A binder to this site on the KTSC domain-containing protein from Hyphomicrobiales had a mixed chemical problem to solve. The surface combined beta strands, whose exposed backbone groups could form hydrogen bonds, with charged helical residues and a loop-rich tail. Covering such a surface strips water from polar groups, a cost that must be repaid by new interactions and close packing.

Target sequence: MADLLPEIEHSPLCGRVTRDDETVDVQIYRMANDDASWSLEVTDADGGSTVWTELFDTDQAAYAEFFRTLESEGIACFRQAPADAHLH

Starting nanobody (VHH) sequence: DVQLVESGGGLVQPGGSLRLSCAASGFTFSIPEMSWFRQAPGKEREFIGAIVWAVGIPYYAVSEKGRFTISRDNSKNTLYLQMNSLRPEDTAVYYCAAADKSNKRVNRYGWDYWGQGTLVTVSS

In silico complex, binder last:
């Protein structure tokens, strides 16, 4: 553990989720030598990524936010502009 | 008030390297995320990657093949794009973009501020 490379640690909670014949890739990651500050990224079938601007104290909290978003907005939201997030 | 200014573009030979910079100014809040895009002639604007500003963790478009590295210098509010092994198909205007801190999440449709672009030409 003497070598400090800028490596990304992926949570075992990463994975693909399929709903309504659409599949997204859920990525939860942090800097390898960081005990907190997990990022949440969801990649849609078209290769587009949606990334949360906040960081999460645990990978479980990140996954819970993904799941909440999926349940409340439906899986297609990851292929669309979030109307409430990007209107000005 | 927010301004993004790209620099570092120019003419480079295939196989070469180039580092682009994007200086951010005028933010009245913490920068949540910044990104790089490019637009080749006659093509749609293409997402390259972005960085979660607070921790400096980059992420990249799925099509990105690892030749480009995104980083930032928090003390200078500057985003970088290191491009290696350049090819003629990398010829494009390169733009940086930033999200408003009020956005809970961003994707390729949600970037609020854009720079003017810097031209990169890869040709022998």
């Amino acid at each position: 553990m003497a070598d400090l490379l800028p490596e990304i640690e992926h949570s075992p909670l990463c994975g693909r989720v399929t709903r309504d014949d659409e599949t997204v890739d859920v990525q939860i990651y942090r800097m390898a030598n960081d005990d907190a500050s997990w990022s949440l990224e969801v990649t849609d079938a078209d290769g587009g990524s949606t990334v949360w601007t906040e960081l999460f104290d645990t990978d479980q909290a990140a996954y819970a936010e993904f799941f909440r978003t999926l349940e409340s907005e439906g899986i297609a939201c990851f292929r669309q502009a979030p109307a409430d997030a990007h209107l000005h | 008030d927010v301004q993004l200014v790209e620099s570092g573009g120019g003419l480079v030979q295939p196989g070469g390297s180039l580092r682009l910079s994007c200086a951010a100014s005028g933010f009245t809040f913490s920068i949540p995320e910044m990104s790089w895009f490019r637009q080749a002639p006659g093509k749609e604007r293409e997402f390259i990657g972005a960085i979660v500003w607070a921790v400096g963790i980059p992420y990249y478009a799925v099509s990105e093949k690892g030749r480009f590295t995104i980083s930032r210098d928090n003390s200078k509010n500057t985003l970088y794009l290191q491009m290696n092994s350049l090819r003629p198909e990398d010829t494009a205007v390169y733009y940086c973009a930033a999200a408003d801190k009020s956005n809970k999440r961003v994707n390729r449709y949600g970037w609020d501020y854009w720079g003017q672009g810097t031209l990169v030409t890869v040709s022998s």

Binding was never measured, and every structure and outcome in this ranked series of variants was a computational prediction. Each design was compared with the working design, the best one up to that point. Residues are numbered sequentially along each chain, not by an antibody scheme, and belong to the binder unless marked as the target's.

## Design 1: I57V and R105T

Swapping in I57V and R105T was predicted to weaken binding greatly. In CDR2, I57 had rested against target I8, Y29 and M31. In CDR3, R105 had lain against target T50, W52 and P82 and formed a salt bridge with target E73. The variant could not be placed reliably on the target. Both side chains became shorter and one lost its charge, so either swap could have contributed.

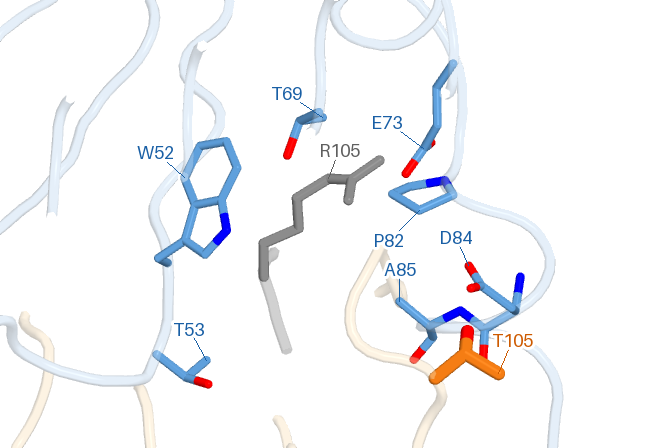
R105T, overlaid on the earlier pose near target W52, E73 and P82, with the old side chain in gray, the new one in orange and target residues in blue. Each close-up shows one of several predicted models, with close polar atoms joined by dashes; only those that persist from model to model count as bonds in the text.

## Design 2: P32F and N103Q

The pair P32F and N103Q underperformed badly in silico. P32, in CDR1, had touched target T53, and N103, in CDR3, had shared a backbone hydrogen bond with the same residue. No dependable binding mode emerged. A bulky ring or a longer amide might have disturbed the fit around target T53, but their effects could not be separated.

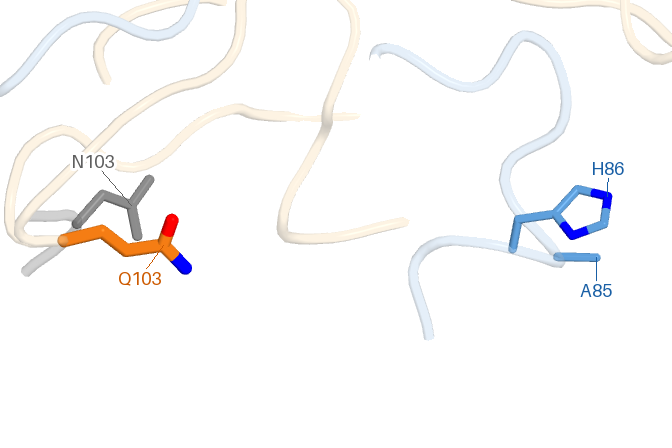
N103Q near target A85 and H86.

## Design 3: Y59S and V106L

Together, Y59S and V106L were predicted to be neutral, and neither was kept. Y59 had covered target E41, S49 and V51, whereas serine only grazed target Y29, V51 and W52. L106 retained the main-chain hydrogen bond with target V51 and added contact with target T53.

The binder also shifted. V52 met target T53 and Y60 gained a backbone hydrogen bond to target Y29, while P32, E33 and I57 parted from target T53, V51 and I8, respectively. Gains and losses may have roughly cancelled.

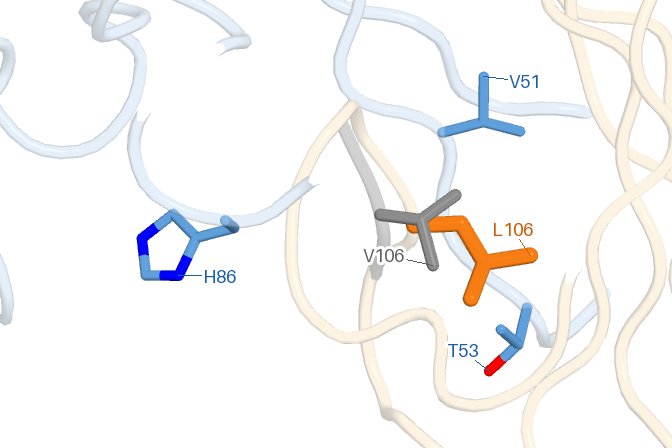
V106L beside target V51, T53 and H86.

## Design 4: N103H and V106S

Combining N103H with V106S was predicted to be strongly deleterious. N103 and V106 had made backbone hydrogen bonds with target T53 and V51, respectively, and the variant had no trustworthy placement. Side chains influence which shapes a backbone adopts. Valine favors an extended strand more than serine does, which was one possible explanation, though the histidine could also have been responsible.

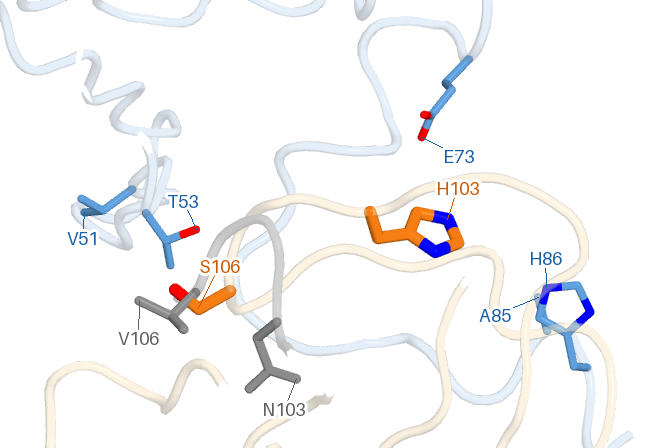
V106S and N103H with target V51, T53 and H86.

## Design 5: R105A and D112L

With R105A and D112L, predicted binding weakened sharply. Alanine could supply neither the salt bridge to target E73 nor the long surface that arginine had laid against target T50, W52 and P82. D112 had only brushed target H86. The arginine was therefore the likelier cause, but the swaps came together and the modelled complex was too uncertain to interpret.

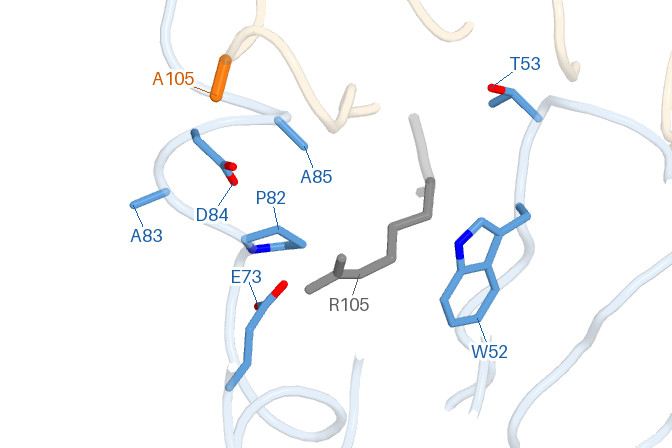
R105A, overlaid on the earlier pose near target W52, E73 and P82.

## Design 6: V55S

The single swap V55S was predicted to strengthen binding greatly, and this became the working design. Like valine, serine at this CDR2 position sat against target L55, and the neighbouring A54 now joined it there. E33 lost contact with target V51, and N107 lost a hydrogen bond to target T50. A smaller, more polar residue may have let the loop settle more comfortably, although the contacts did not explain so large a gain.

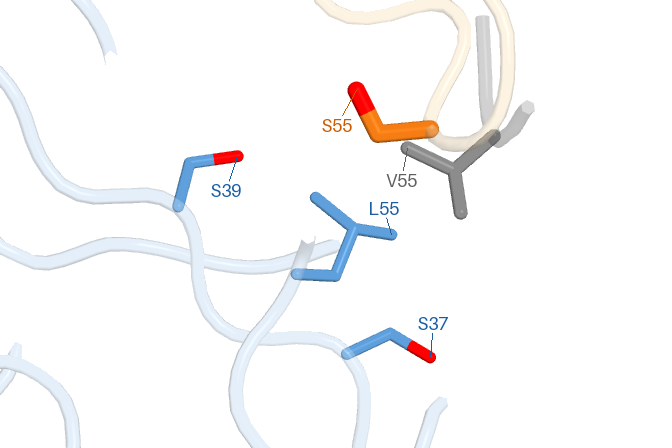
V55S near target S37, S39 and L55.

## Design 7: P32Y and K104N

The design carrying P32Y and K104N underperformed the working design by a wide margin in silico. Tyrosine still touched target T53, and N104 preserved the backbone hydrogen bonds to that residue, but a backbone hydrogen bond to target D84 disappeared. That loss, the removal of a positive charge or the added bulk at position 32 could each have mattered.

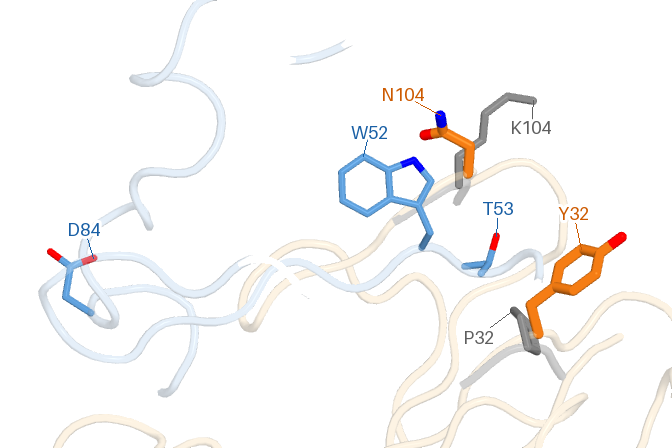
K104N and P32Y around target W52, T53 and D84.

## Design 8: A54W

A54W was predicted to be highly deleterious. Alanine had fitted against target L55, whereas tryptophan made only glancing contact with target T53. S55 also came away from target L55, and P32 from target T53. N107 regained its hydrogen bond to target T50 and Y109 met target R79, but these did not compensate. The indole was probably too large for the close approach of CDR2.

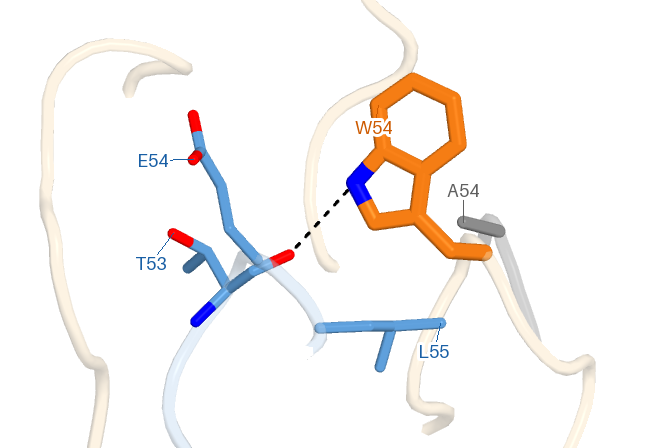
A54W beside target T53, E54 and L55.

## Design 9: N107F

The swap N107F was predicted to weaken binding severely. This CDR3 asparagine had nestled against target T50 and P82 and hydrogen-bonded to the backbone of target Q80. Phenylalanine touched only target Q80, and Y109 lost its own contact with that residue. A phenyl ring cannot replace the hydrogen bonding of an amide, and it apparently fitted the space less well too.

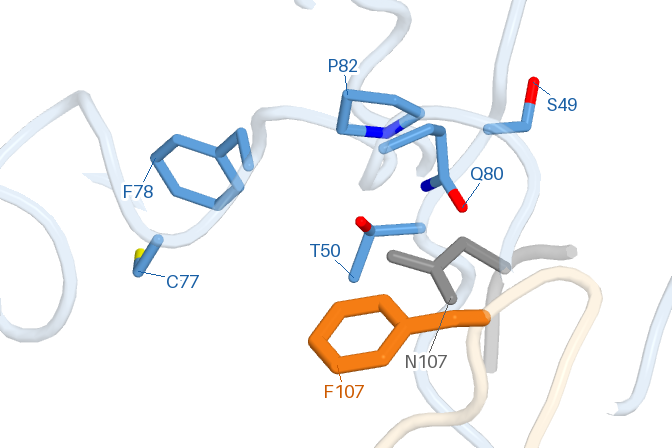
N107F among target T50, Q80 and P82.

## Design 10: S102K

S102K left predicted binding essentially unchanged and was not carried forward. Serine at this CDR3 position had scarcely reached target D84, and lysine found no lasting partner. An added positive charge seemed to offer little when it did not pair with anything on the target.

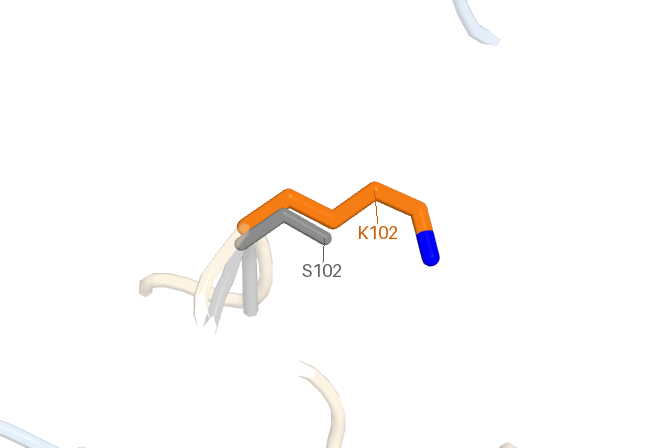
S102K, with no target residue close enough to be drawn.

## Design 11: N107H

N107H underperformed in silico, though less severely than N107F. Histidine likewise touched target Q80 while giving up the hydrogen bond to its backbone and the packing against target T50 and P82. Y109 again lost target Q80, but R108 gained both contact and a backbone hydrogen bond there, which may have softened the loss. Even a polar ring appeared to be a poor substitute for the compact amide.

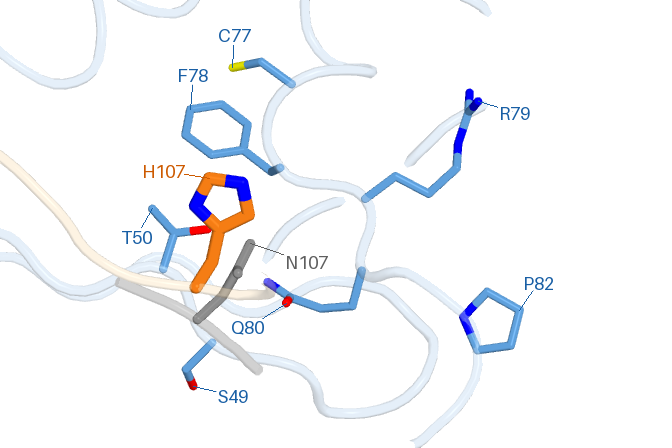
N107H near target T50, Q80 and P82.

## Design 12: R105H

On its own, R105H was predicted to be strongly deleterious. Histidine stayed against target T50 and W52 but lost target P82 and the salt bridge with target E73. The binder moved, and N107 no longer bonded to the backbone of target Q80. Histidine is shorter than arginine and mostly uncharged at neutral pH, which suggested that reach, charge or both were needed here.

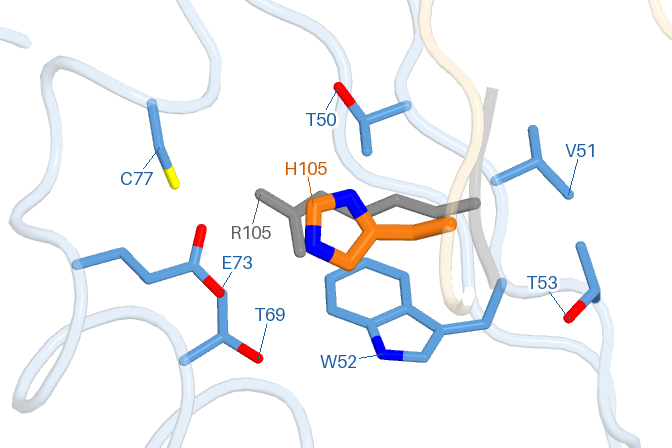
R105H with target T50, W52 and E73.

## Design 13: R105L

R105L was also predicted to weaken binding greatly. The arginine had spanned target T50, W52, P82 and E73, whereas the leucine variant gave no credible docked arrangement. Leucine offers nonpolar surface but cannot pair with a carboxylate, so hydrophobic packing alone seemed insufficient at this position.

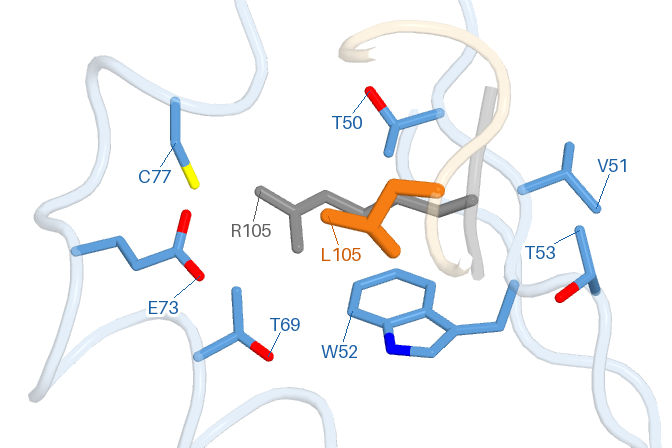
R105L near target T50, W52 and E73.

## Design 14: N103W and R105S

N103W with R105S fell far below the working design in silico. How this variant would sit was unresolved, so the fate of the backbone hydrogen bond from position 103 to target T53 was unknown. Serine could not reproduce the salt bridge to target E73. Given the single swaps at 105, losing arginine may have been enough, leaving the effect of the tryptophan undetermined.

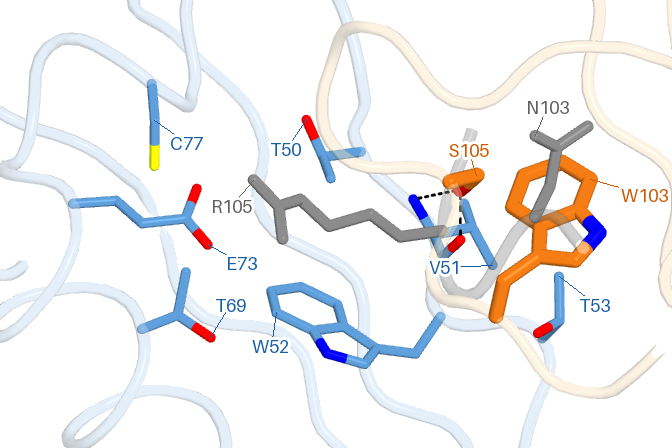
R105S and N103W with target W52, T53 and E73.

## Design 15: R105L and Y109L

Pairing R105L with Y109L was predicted to be very deleterious. Along with the arginine that had paired with target E73, it removed a tyrosine that had lain against target Q80 and A81. Again no reliable complex was obtained. Because R105L alone had behaved similarly, this showed only that Y109L did not rescue it.

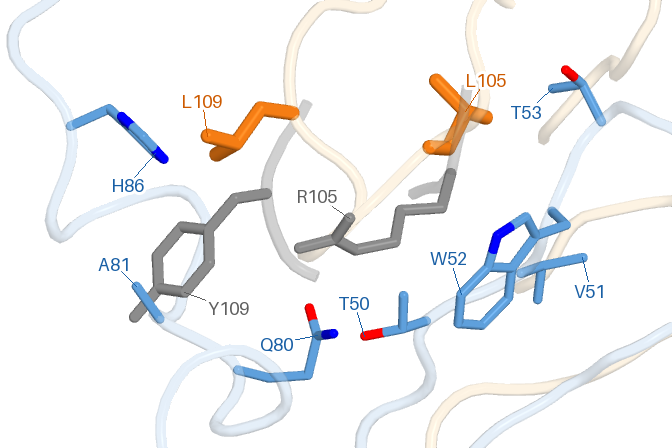
R105L and Y109L near target T50, W52, Q80 and A81.

## Design 16: P32A and W53V

The combination of P32A and W53V outperformed the working design in silico, and both swaps were kept alongside V55S. Alanine maintained contact with target T53, which E33 now reached as well. Neither tryptophan nor valine at binder position 53, in CDR2, engaged the target consistently. Removing a rigid proline or a bulky indole may have let the loops adjust, but neither swap could be credited alone.

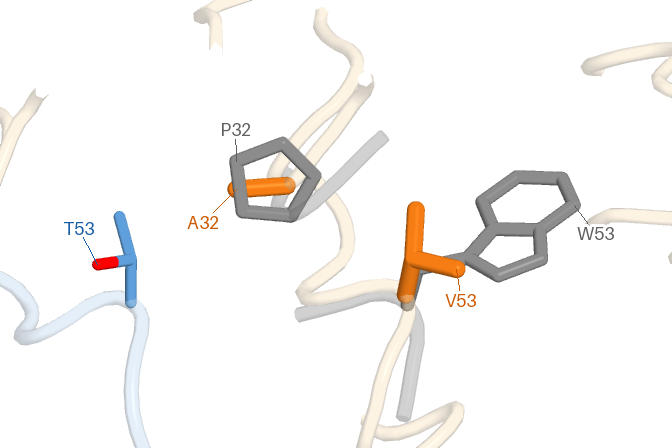
P32A and W53V with target T53.

## Design 17: S102R and G110T

Adding S102R and G110T was predicted to be beneficial, and both were retained. In the working design, S102 had by now formed a hydrogen bond to target H86. Arginine instead lay against that histidine and hydrogen-bonded to target H88. G110 had only skimmed target A85, whereas threonine pressed against target P82. Elsewhere, E33 recovered contact with target V51, and Y109 gained a hydrogen bond to the backbone of target R79. Fuller engagement of the target's tail plausibly explained the gain, although the share of each swap was unknown.

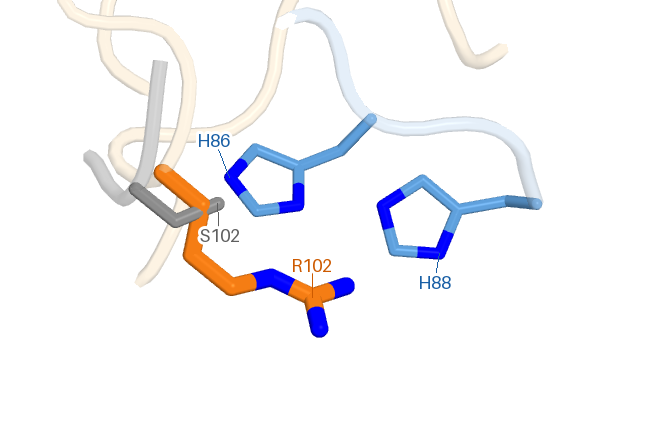
S102R beside target H86 and H88.

## The best design and what the target favored

Design 17 was the best overall. It carried P32A, W53V, V55S, S102R and G110T, had a confidently modelled interface, and far outperformed the starting nanobody in silico.

Its sequence: DVQLVESGGGLVQPGGSLRLSCAASGFTFSIAEMSWFRQAPGKEREFIGAIVVASGIPYYAVSEKGRFTISRDNSKNTLYLQMNSLRPEDTAVYYCAAADKRNKRVNRYTWDYWGQGTLVTVSS

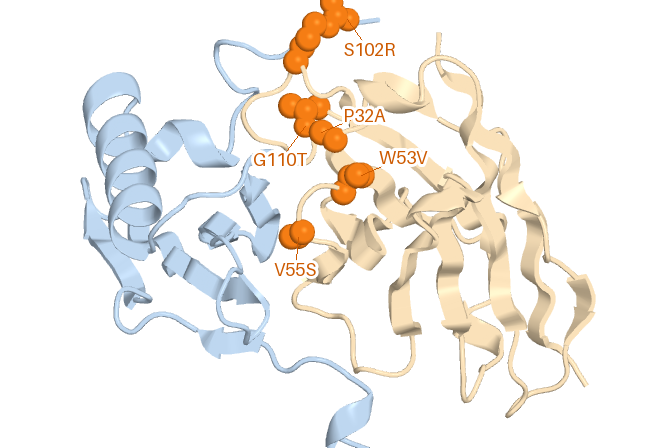
The whole final complex, with the target in pale blue, the binder in pale orange and the side chains that differ from the start as orange spheres.

The predictions favored an interface built around CDR3. The backbones of K104 and V106 paired with those of target T53 and V51, while R105 combined packing against target T50, W52 and P82 with a salt bridge to target E73. Every design lacking that arginine fared far worse, even though it sat near the like charge of target R68 in the final model. Position 107 favored a compact amide able to bond to the backbone of target Q80. Y109 lay along target R79 to A81, and R102 and T110, favored as a pair, extended contact over the tail.

Outside CDR3, the predictions favored small residues at 54 and 55, alanine and serine, against target L55. I57 supplied a nonpolar side chain for the patch around target I8, Y29 and M31, and Y59 an aromatic ring over target E41, S49 and V51, although neither was varied alone and Y59S was tolerated alongside V106L. Alanine at 32 appeared in an improved design and aromatic rings there in much poorer ones, always with a second swap. The clearest things to avoid, according to the predictions, were a shorter, uncharged residue at 105, a ring at 107 and a bulky side chain at 54.